Biochemist: How does a binder grip an exposed strand edge flanked by leucines, a tryptophan and charged side chains? That is the problem posed by this discoidin domain-containing protein from Sphingomonas aerolata.

The target sequence is MGRRNFDIRKSDWKILRASAPLAELLIDEKNRTDWVAPLIGVDGKPCSVTIDLGHSVELRGFVLKPGWHAPQGAGDPAAWRVRIGDDPGLADAPEEQGEFSNIAANQAPQRLAFARPHRGRYIEIAFTRTAKGETRLAIAELGVLTQ

The starting design, a 94-residue minibinder, is DLDELVEEFEEILEEFEELGLDPDDVRFYVAVEEANKGKVKLIYFMFVYDEDGNKLVLVLPGTLTVPAEEAHEVIDKLFDAFEELALEFFRDEQ

Predicted starting complex, target first:
């Protein structure tokens, strides 16, 4: 049985916090939209979004649909960090990290596997570099992998 | 102004037809980024994919700046306007 790209019912998901406004566009699947955000916020922290999945789930990875680059200076992410846990603040939550390789311009979804499964209700996805050194990034959609 | 946007979309789609491009290949996208306190910029544009899979933007992007709390409604209206015009241009009249 092949791996499937499962999202647990996205209608239950909420954006708990994000480094830029309108992050709900990342989880609504209804529109052809890009969320554009600075790579480094005014507080010096990386671009991030924290999703409340509505209940605790065992996660094996996440999915990113790359965005458009129409806004000048926005690009694809190159590196990611993820925290997963049942505490909404994610204090002491385990971390996963990795890179994206050669995101295609045709917006093909990218599937990013964790080294180990992690259980949590909250997932924080942060982006620490852009592919070509851009100061902003654009993302069309985020999802999770349960299998 | 939505009425002005609809007229702009009509002009663009008429140019597609005159150029012999297939209007079914035209895509409409919106990018959203923070503008200033409590507001976001909506950047919208139309494009097609060329034979190599590259995006070819057909017109200069338009922009709207709106309060963040109104953004979802405005985005929905933009997509509704594009879809309405696409149906009018491609309606089967036979």
């Amino acid at each position: 049985m092949g791996r499937r790209n499962f999202d647990i019912r996205k209608s239950d998901w909420k954006i708990l916090r994000a480094s830029a406004p309108l992050a709900e566009l990342l989880i609504d699947e209804k529109n052809r939209t890009d969320w554009v955000a600075p790579l480094i916020g005014v507080d010096g922290k990386p671009c991030s979004v924290t999703i409340d999945l509505g209940h605790s789930v065992e996660l094996r990875g996440f999915v990113l649909k790359p965005g458009w680059h129409a806004p000048q200076g926005a690009g694809d992410p190159a590196a990611w960090r993820v925290r997963i846990g049942d505490d909404p603040g994610l204090a002491d939550a385990p971390e996963e990290q990795g890179e994206f390789s050669n995101i295609a311009a045709n917006q093909a979804p990218q599937r990013l596997a964790f080294a180990r499964p992690h259980r949590g209700r909250y997932i924080e996805i942060a982006f620490t570099r852009t592919a070509k050194g851009e100061t902003r990034l654009a993302i069309a959609e985020l999802g999770v992998l349960t299998q | 102004d939505l009425d002005e946007l609809v007229e702009e979309f009509e002009e663009i789609l008429e140019e597609f037809e005159e150029l012999g491009l297939d209007p079914d290949d035209v895509r409409f996208y919106v990018a959203v980024e923070e503008a200033n306190k409590g507001k976001v910029k909506l950047i919208y544009f139309m494009f097609v994919y060329d034979e190599d899979g590259n995006k070819l933007v057909l017109v200069l992007p338009g922009t709207l700046t709106v309060p963040a709390e109104e953004a979802h409604e405005v985005i929905d209206k933009l997509f509704d306007a594009f879809e309405e015009l696409a149906l009018e241009f491609f309606r089967d009249e036979q």

Structural biologist: Every structure and binding effect we discuss is computed, not measured. The binder's first strand pairs with that edge, its Val30 and Val32 making backbone hydrogen bonds to target Arg32, Asp34 and Val36. Its second strand meets the target's Trp68 loop, and its second helix covers target Leu22 and Leu25.

Biochemist: What does Ala31Asn + Tyr49His + His72Arg do to the binder?

Structural biologist: It ranks worse than the start. Binder Asn31 trades target Pro71 for new contacts, including a hydrogen bond to the target's Trp68 backbone. Binder His49 lacks the tyrosine's bond to target Gln107, and binder Arg72 leaves the leucines for a salt bridge with target Asp28. The new polar contacts may not repay the lost packing.

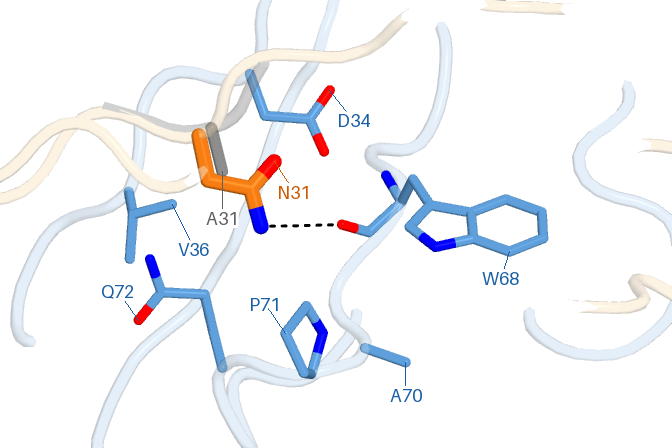
Binder Ala31Asn is shown with the old side chain gray, the new one orange, and target residues including Asp34, Trp68 and Pro71 blue. Dashes in these pictures mark polar contacts in a single prediction; the text follows the consensus of the predictions, so the two can differ.

Biochemist: And Glu33Pro + Glu34Lys + Lys55Tyr?

Structural biologist: This is expected to be a far weaker binder. No reliable pose emerges, so its contacts are unknown. Proline cannot keep binder Glu33's salt bridge to target Arg136, and it may also distort the pairing strand.

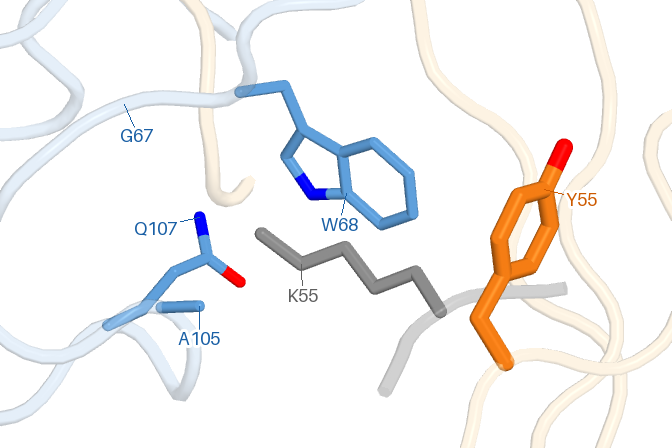
Lys55Tyr is overlaid on the earlier pose, near target Trp68 and Gln107.

Biochemist: What about Tyr49Leu + Ala71Val + Phe79Tyr?

Structural biologist: It underperforms badly in silico. The original side chains touch target Gln107, Leu22 and the Asn31 to Thr33 stretch, respectively. The larger helix residues might crowd the interface, but the mutant cannot be placed with confidence.

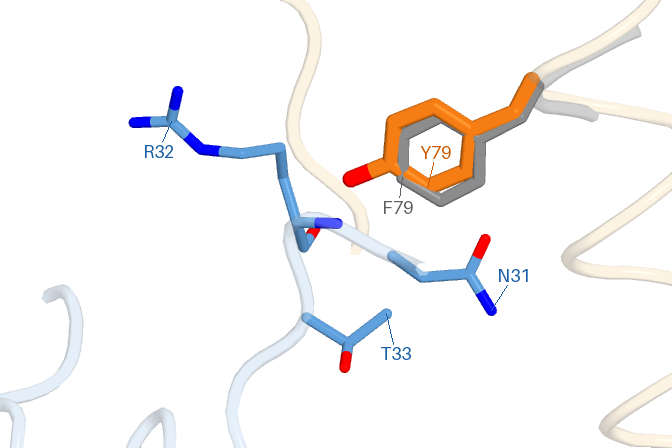
Phe79Tyr is overlaid on the earlier pose, beside target Asn31, Arg32 and Thr33.

Biochemist: How does Val30Ile + Phe47Met fare?

Structural biologist: The pair is expected to enhance affinity, and becomes the running best. Binder Ile30 keeps the backbone bonds to target Arg32 and Asp34, and binder Met47 rests on target Trp68 as phenylalanine does. Isoleucine, like valine, suits a strand, but these unchanged contacts don't explain the gain.

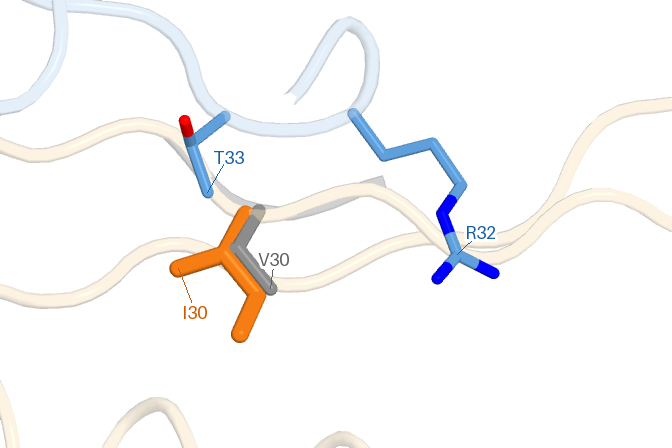
Val30Ile appears with target Arg32 and Thr33.

Biochemist: From there, Phe28Leu + Met47Val + Phe79His?

Structural biologist: It ranks about the same and is not kept. Binder position 28 still only grazes target Arg32, and binder Val47 still meets target Trp68. Binder His79 retains target Arg32 but loses Thr33.

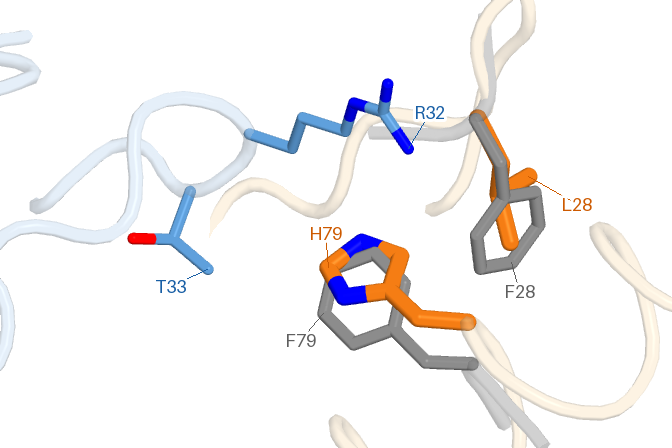
Phe79His and Phe28Leu appear with target Arg32 and Thr33.

Biochemist: What happens with Tyr29Gly + Glu33Gln + His72Gln?

Structural biologist: These are expected to reduce affinity. The binder adopts a different pose, and the mutated positions lose their hold on target Arg32, Trp68, Arg136 and the leucines. Removing two rings and a charge together probably leaves too little to anchor the original arrangement.

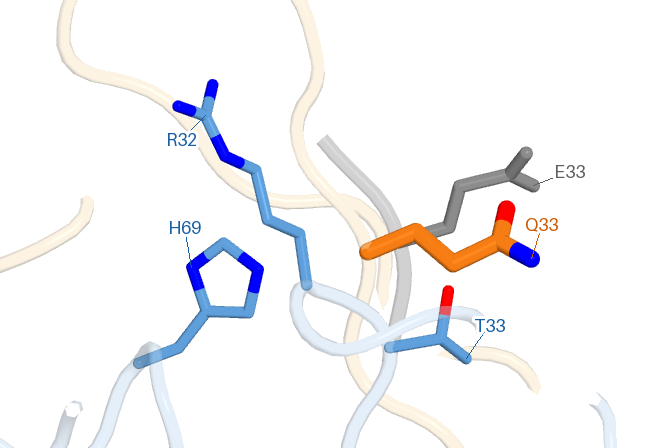
Glu33Gln is shown near target Arg32, Thr33 and His69, with the old binder overlaid on the new pose.

Biochemist: And Lys55Glu + Phe79His?

Structural biologist: That mutant ranks worse. Binder Glu55 touches target Trp68, whereas the lysine has no lasting contact in the running best. Binder His79 hydrogen-bonds to target Thr33 instead of packing against it. Since Phe79His also occurs in a neutral mutant, suspicion falls on the charge reversal, though nothing isolates it.

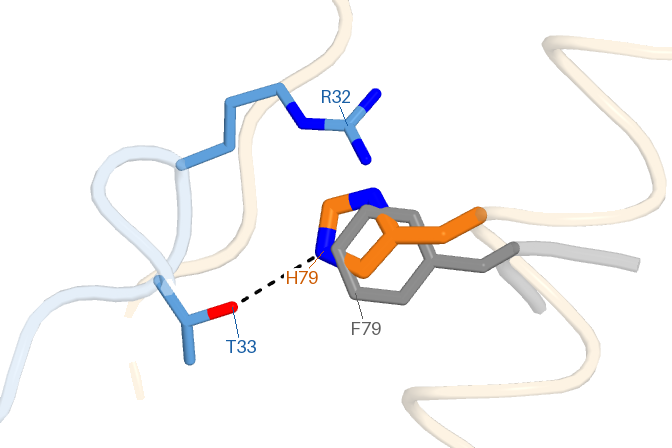
Phe79His is drawn beside target Arg32 and Thr33.

Biochemist: What of Tyr29Arg + Met47Val + Ala68Ile?

Structural biologist: It outperforms the running best in silico and replaces it. Binder Arg29 preserves the packing against target Arg32 and Trp68, while adding a salt bridge to target Asp34 and hydrogen bonds to the target backbone at Asn31 and Thr33. Arginine plausibly fits because its long stem can pack while its charged tip donates hydrogen bonds.

Binder Ile68 lies against target Pro21 and Leu22, where alanine hardly reaches, and binder Val47 stays on target Trp68. Elsewhere, binder Lys55 regains that tryptophan and binder Asp76 loses a salt bridge to target Lys30. No single mutation can take the credit.

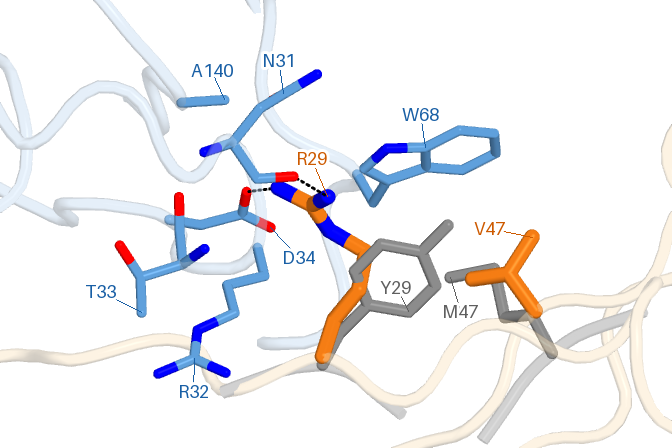
Tyr29Arg and Met47Val appear with target Asn31, Arg32, Thr33, Asp34 and Trp68.

Biochemist: How about Leu56Tyr + Ala86Met + Phe89Ile?

Structural biologist: This is expected to be a stronger binder, and all three mutations carry forward. Tyr56, on the binder's third strand, reaches target Trp68, while the leucine has no stable partner. Binder Arg29 also gains a hydrogen bond to target Asn31. Aromatic packing is a plausible cause, although binder positions 86 and 89, without steady target contact before or after, could act through the fold.

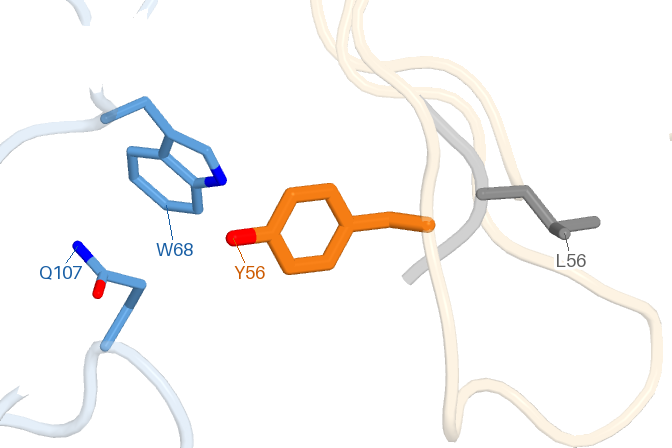
Leu56Tyr is shown with target Trp68 and Gln107.

Biochemist: And Glu17Lys + Glu34Pro + Phe79His?

Structural biologist: Predicted affinity is essentially unchanged, so the running best stays. Binder Pro34 adds target Pro38 to its Pro21 contact, binder His79 swaps target Thr33 for a bond to the Arg32 backbone, and binder position 17 remains uninvolved. Binder Val57 gains target Trp68 while binder Val32 loses target Leu22, so the changes may cancel.

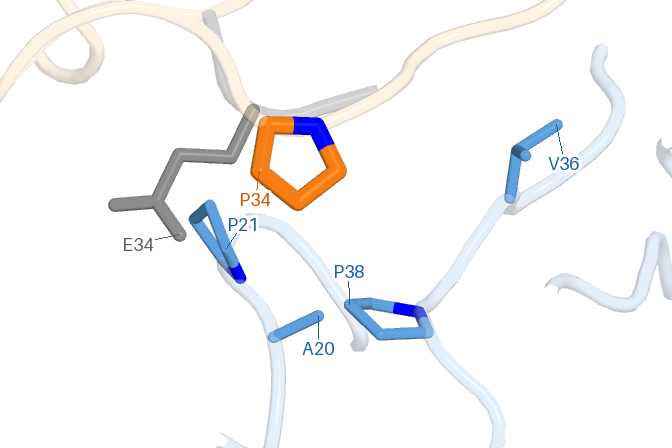
Glu34Pro appears with target Pro21 and Pro38.

Biochemist: What does Glu33Ala + Ile68Glu + Asp76Arg do?

Structural biologist: It is expected to reduce affinity sharply. Binder positions 33 and 76 lose their salt bridges to target Arg136 and Arg32, and binder Glu68 merely brushes the nonpolar patch that isoleucine covers. Binder Arg29 also loses some of its hydrogen bonds. Both charge pairing and hydrophobic packing appear to suffer.

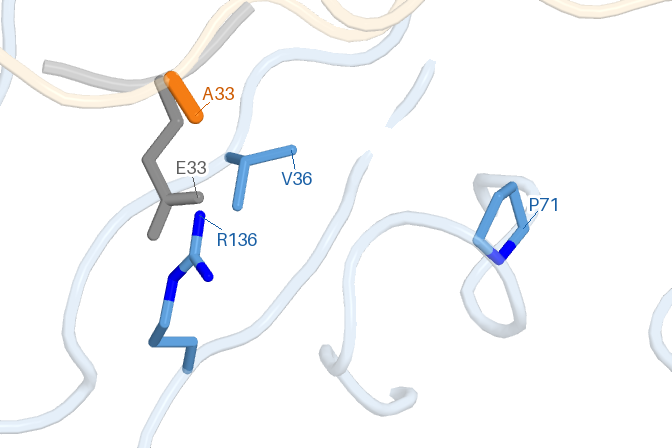
Glu33Ala is drawn with target Val36, Pro71 and Arg136.

Biochemist: What about Glu34Arg + Phe79Met?

Structural biologist: It ranks about level and is not adopted. Binder Arg34 leans on target Pro21 just as glutamate does, suggesting that charge matters little there. Binder Met79 keeps target Arg32, while contact with target Thr33 passes to binder Ile75.

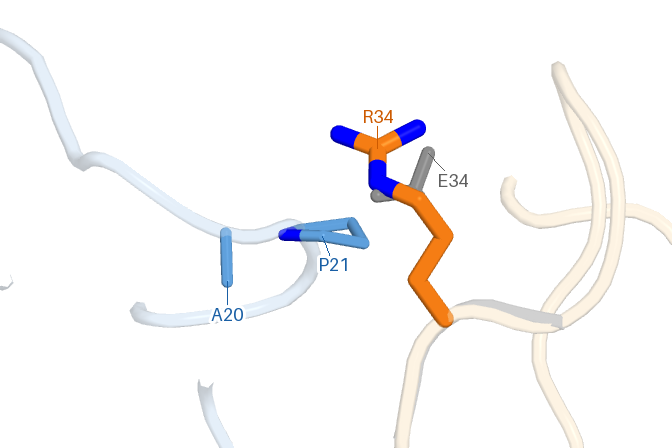
Glu34Arg is shown beside target Ala20 and Pro21.

Biochemist: And Arg29Trp + Ile30Ser + Val32Ile?

Structural biologist: This mutant ranks far worse, with no trustworthy pose. All three mutations lie in the binder's pairing strand. Tryptophan cannot reproduce arginine's salt bridge to target Asp34, and serine favors strands less than isoleucine does, but those explanations remain inferences.

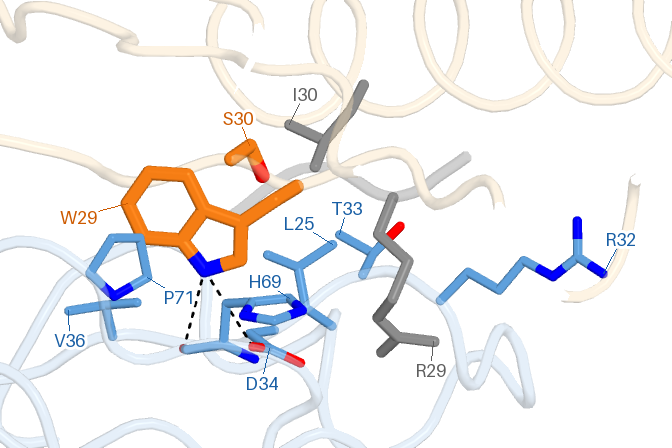
Arg29Trp and Ile30Ser are overlaid on the earlier pose, near target Arg32, Thr33 and Asp34.

Biochemist: How does Asp24Asn + Glu34Pro + Ile43Thr compare?

Structural biologist: It performs about equally in silico, leaving the running best in place. Binder Pro34 extends its contact from target Pro21 to Ala20 and Pro38, binder Thr43 shifts from target Pro71 to Ala70, and binder position 24 still has no lasting partner.

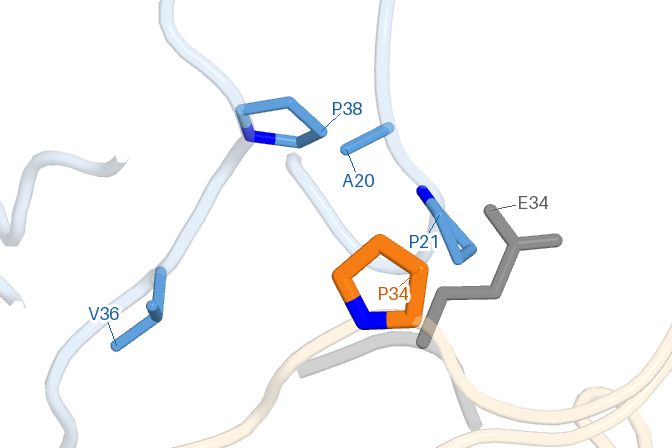
Glu34Pro is drawn with target Ala20, Pro21 and Pro38.

Biochemist: And Phe28Leu + Glu34Pro?

Structural biologist: Little change in affinity is expected, and neither is kept. Binder Leu28 skims target Arg32 as phenylalanine does, binder Pro34 again adds target Pro38, and binder Val57 picks up target Trp68. Extra contacts evidently need not improve a prediction.

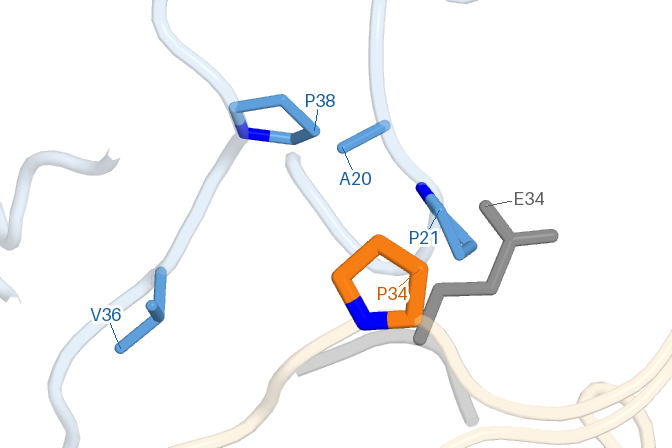
Glu34Pro appears near target Pro21, Val36 and Pro38.

Biochemist: What happens with Glu33Lys + Ile43Val + Phe45Tyr?

Structural biologist: A much weaker binder is expected. Binder Lys33 puts a positive charge beside target Arg136, probably turning attraction into repulsion. Binder Val43 loses target Pro71, and binder Tyr45 keeps target Ala70 but loses Trp68. Binder Arg29 sheds hydrogen bonds too, so the damage may be shared.

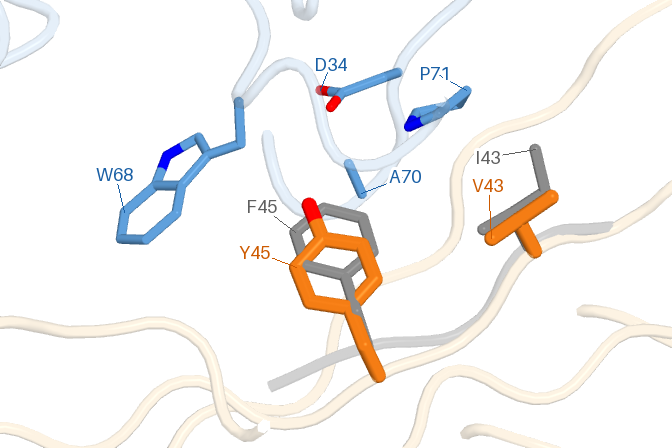
Phe45Tyr and Ile43Val appear with target Trp68, Ala70 and Pro71.

Biochemist: Which design comes out best overall?

Structural biologist: The one carrying Tyr29Arg + Val30Ile + Phe47Val + Leu56Tyr + Ala68Ile + Ala86Met + Phe89Ile. It ranks far better than the start, and its interface is confidently predicted.

Its sequence is DLDELVEEFEEILEEFEELGLDPDDVRFRIAVEEANKGKVKLIYFMVVYDEDGNKYVLVLPGTLTVPIEEAHEVIDKLFDAFEELMLEIFRDEQ

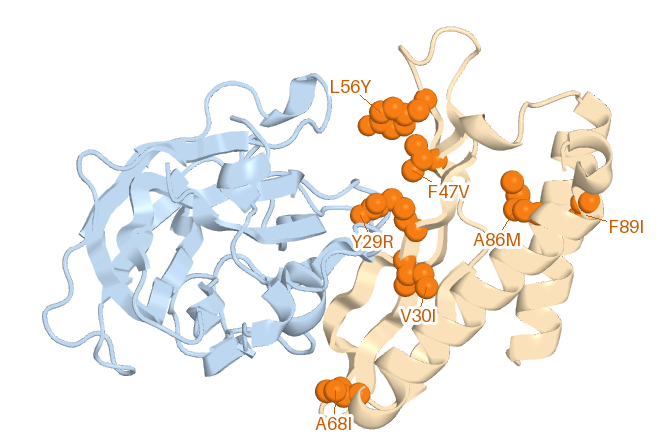
The whole final complex has the target pale blue and the binder pale orange, with side chains that differ from the start as orange spheres.

Biochemist: So what does this target want from a binder?

Structural biologist: The predictions favor a strand that pairs with the target's edge through beta-branched residues at binder positions 30 and 32. Around it they favor complementary charges: binder Arg29 for target Asp34, binder Glu33 for target Arg136, and binder Asp76 for target Arg32.

They also favor nonpolar cover on both flanks. Binder Phe45, Val47 and Tyr56 gather around target Trp68, binder Ala31 and Ile43 meet target Pro71, and binder Val32, Ile68, Ala71, His72 and Ile75 cover the target's Pro21, Leu22 and Leu25 patch. Binder positions 28, 34 and 79 look more tolerant.

Because the mutations come in groups, individual preferences are inferred. Still, every mutant that replaces binder Glu33 ranks worse, and the predictions argue against removing that acid, facing the target's arginines with positive charges, putting charge on its leucine patch, or weakening the middle of the pairing strand.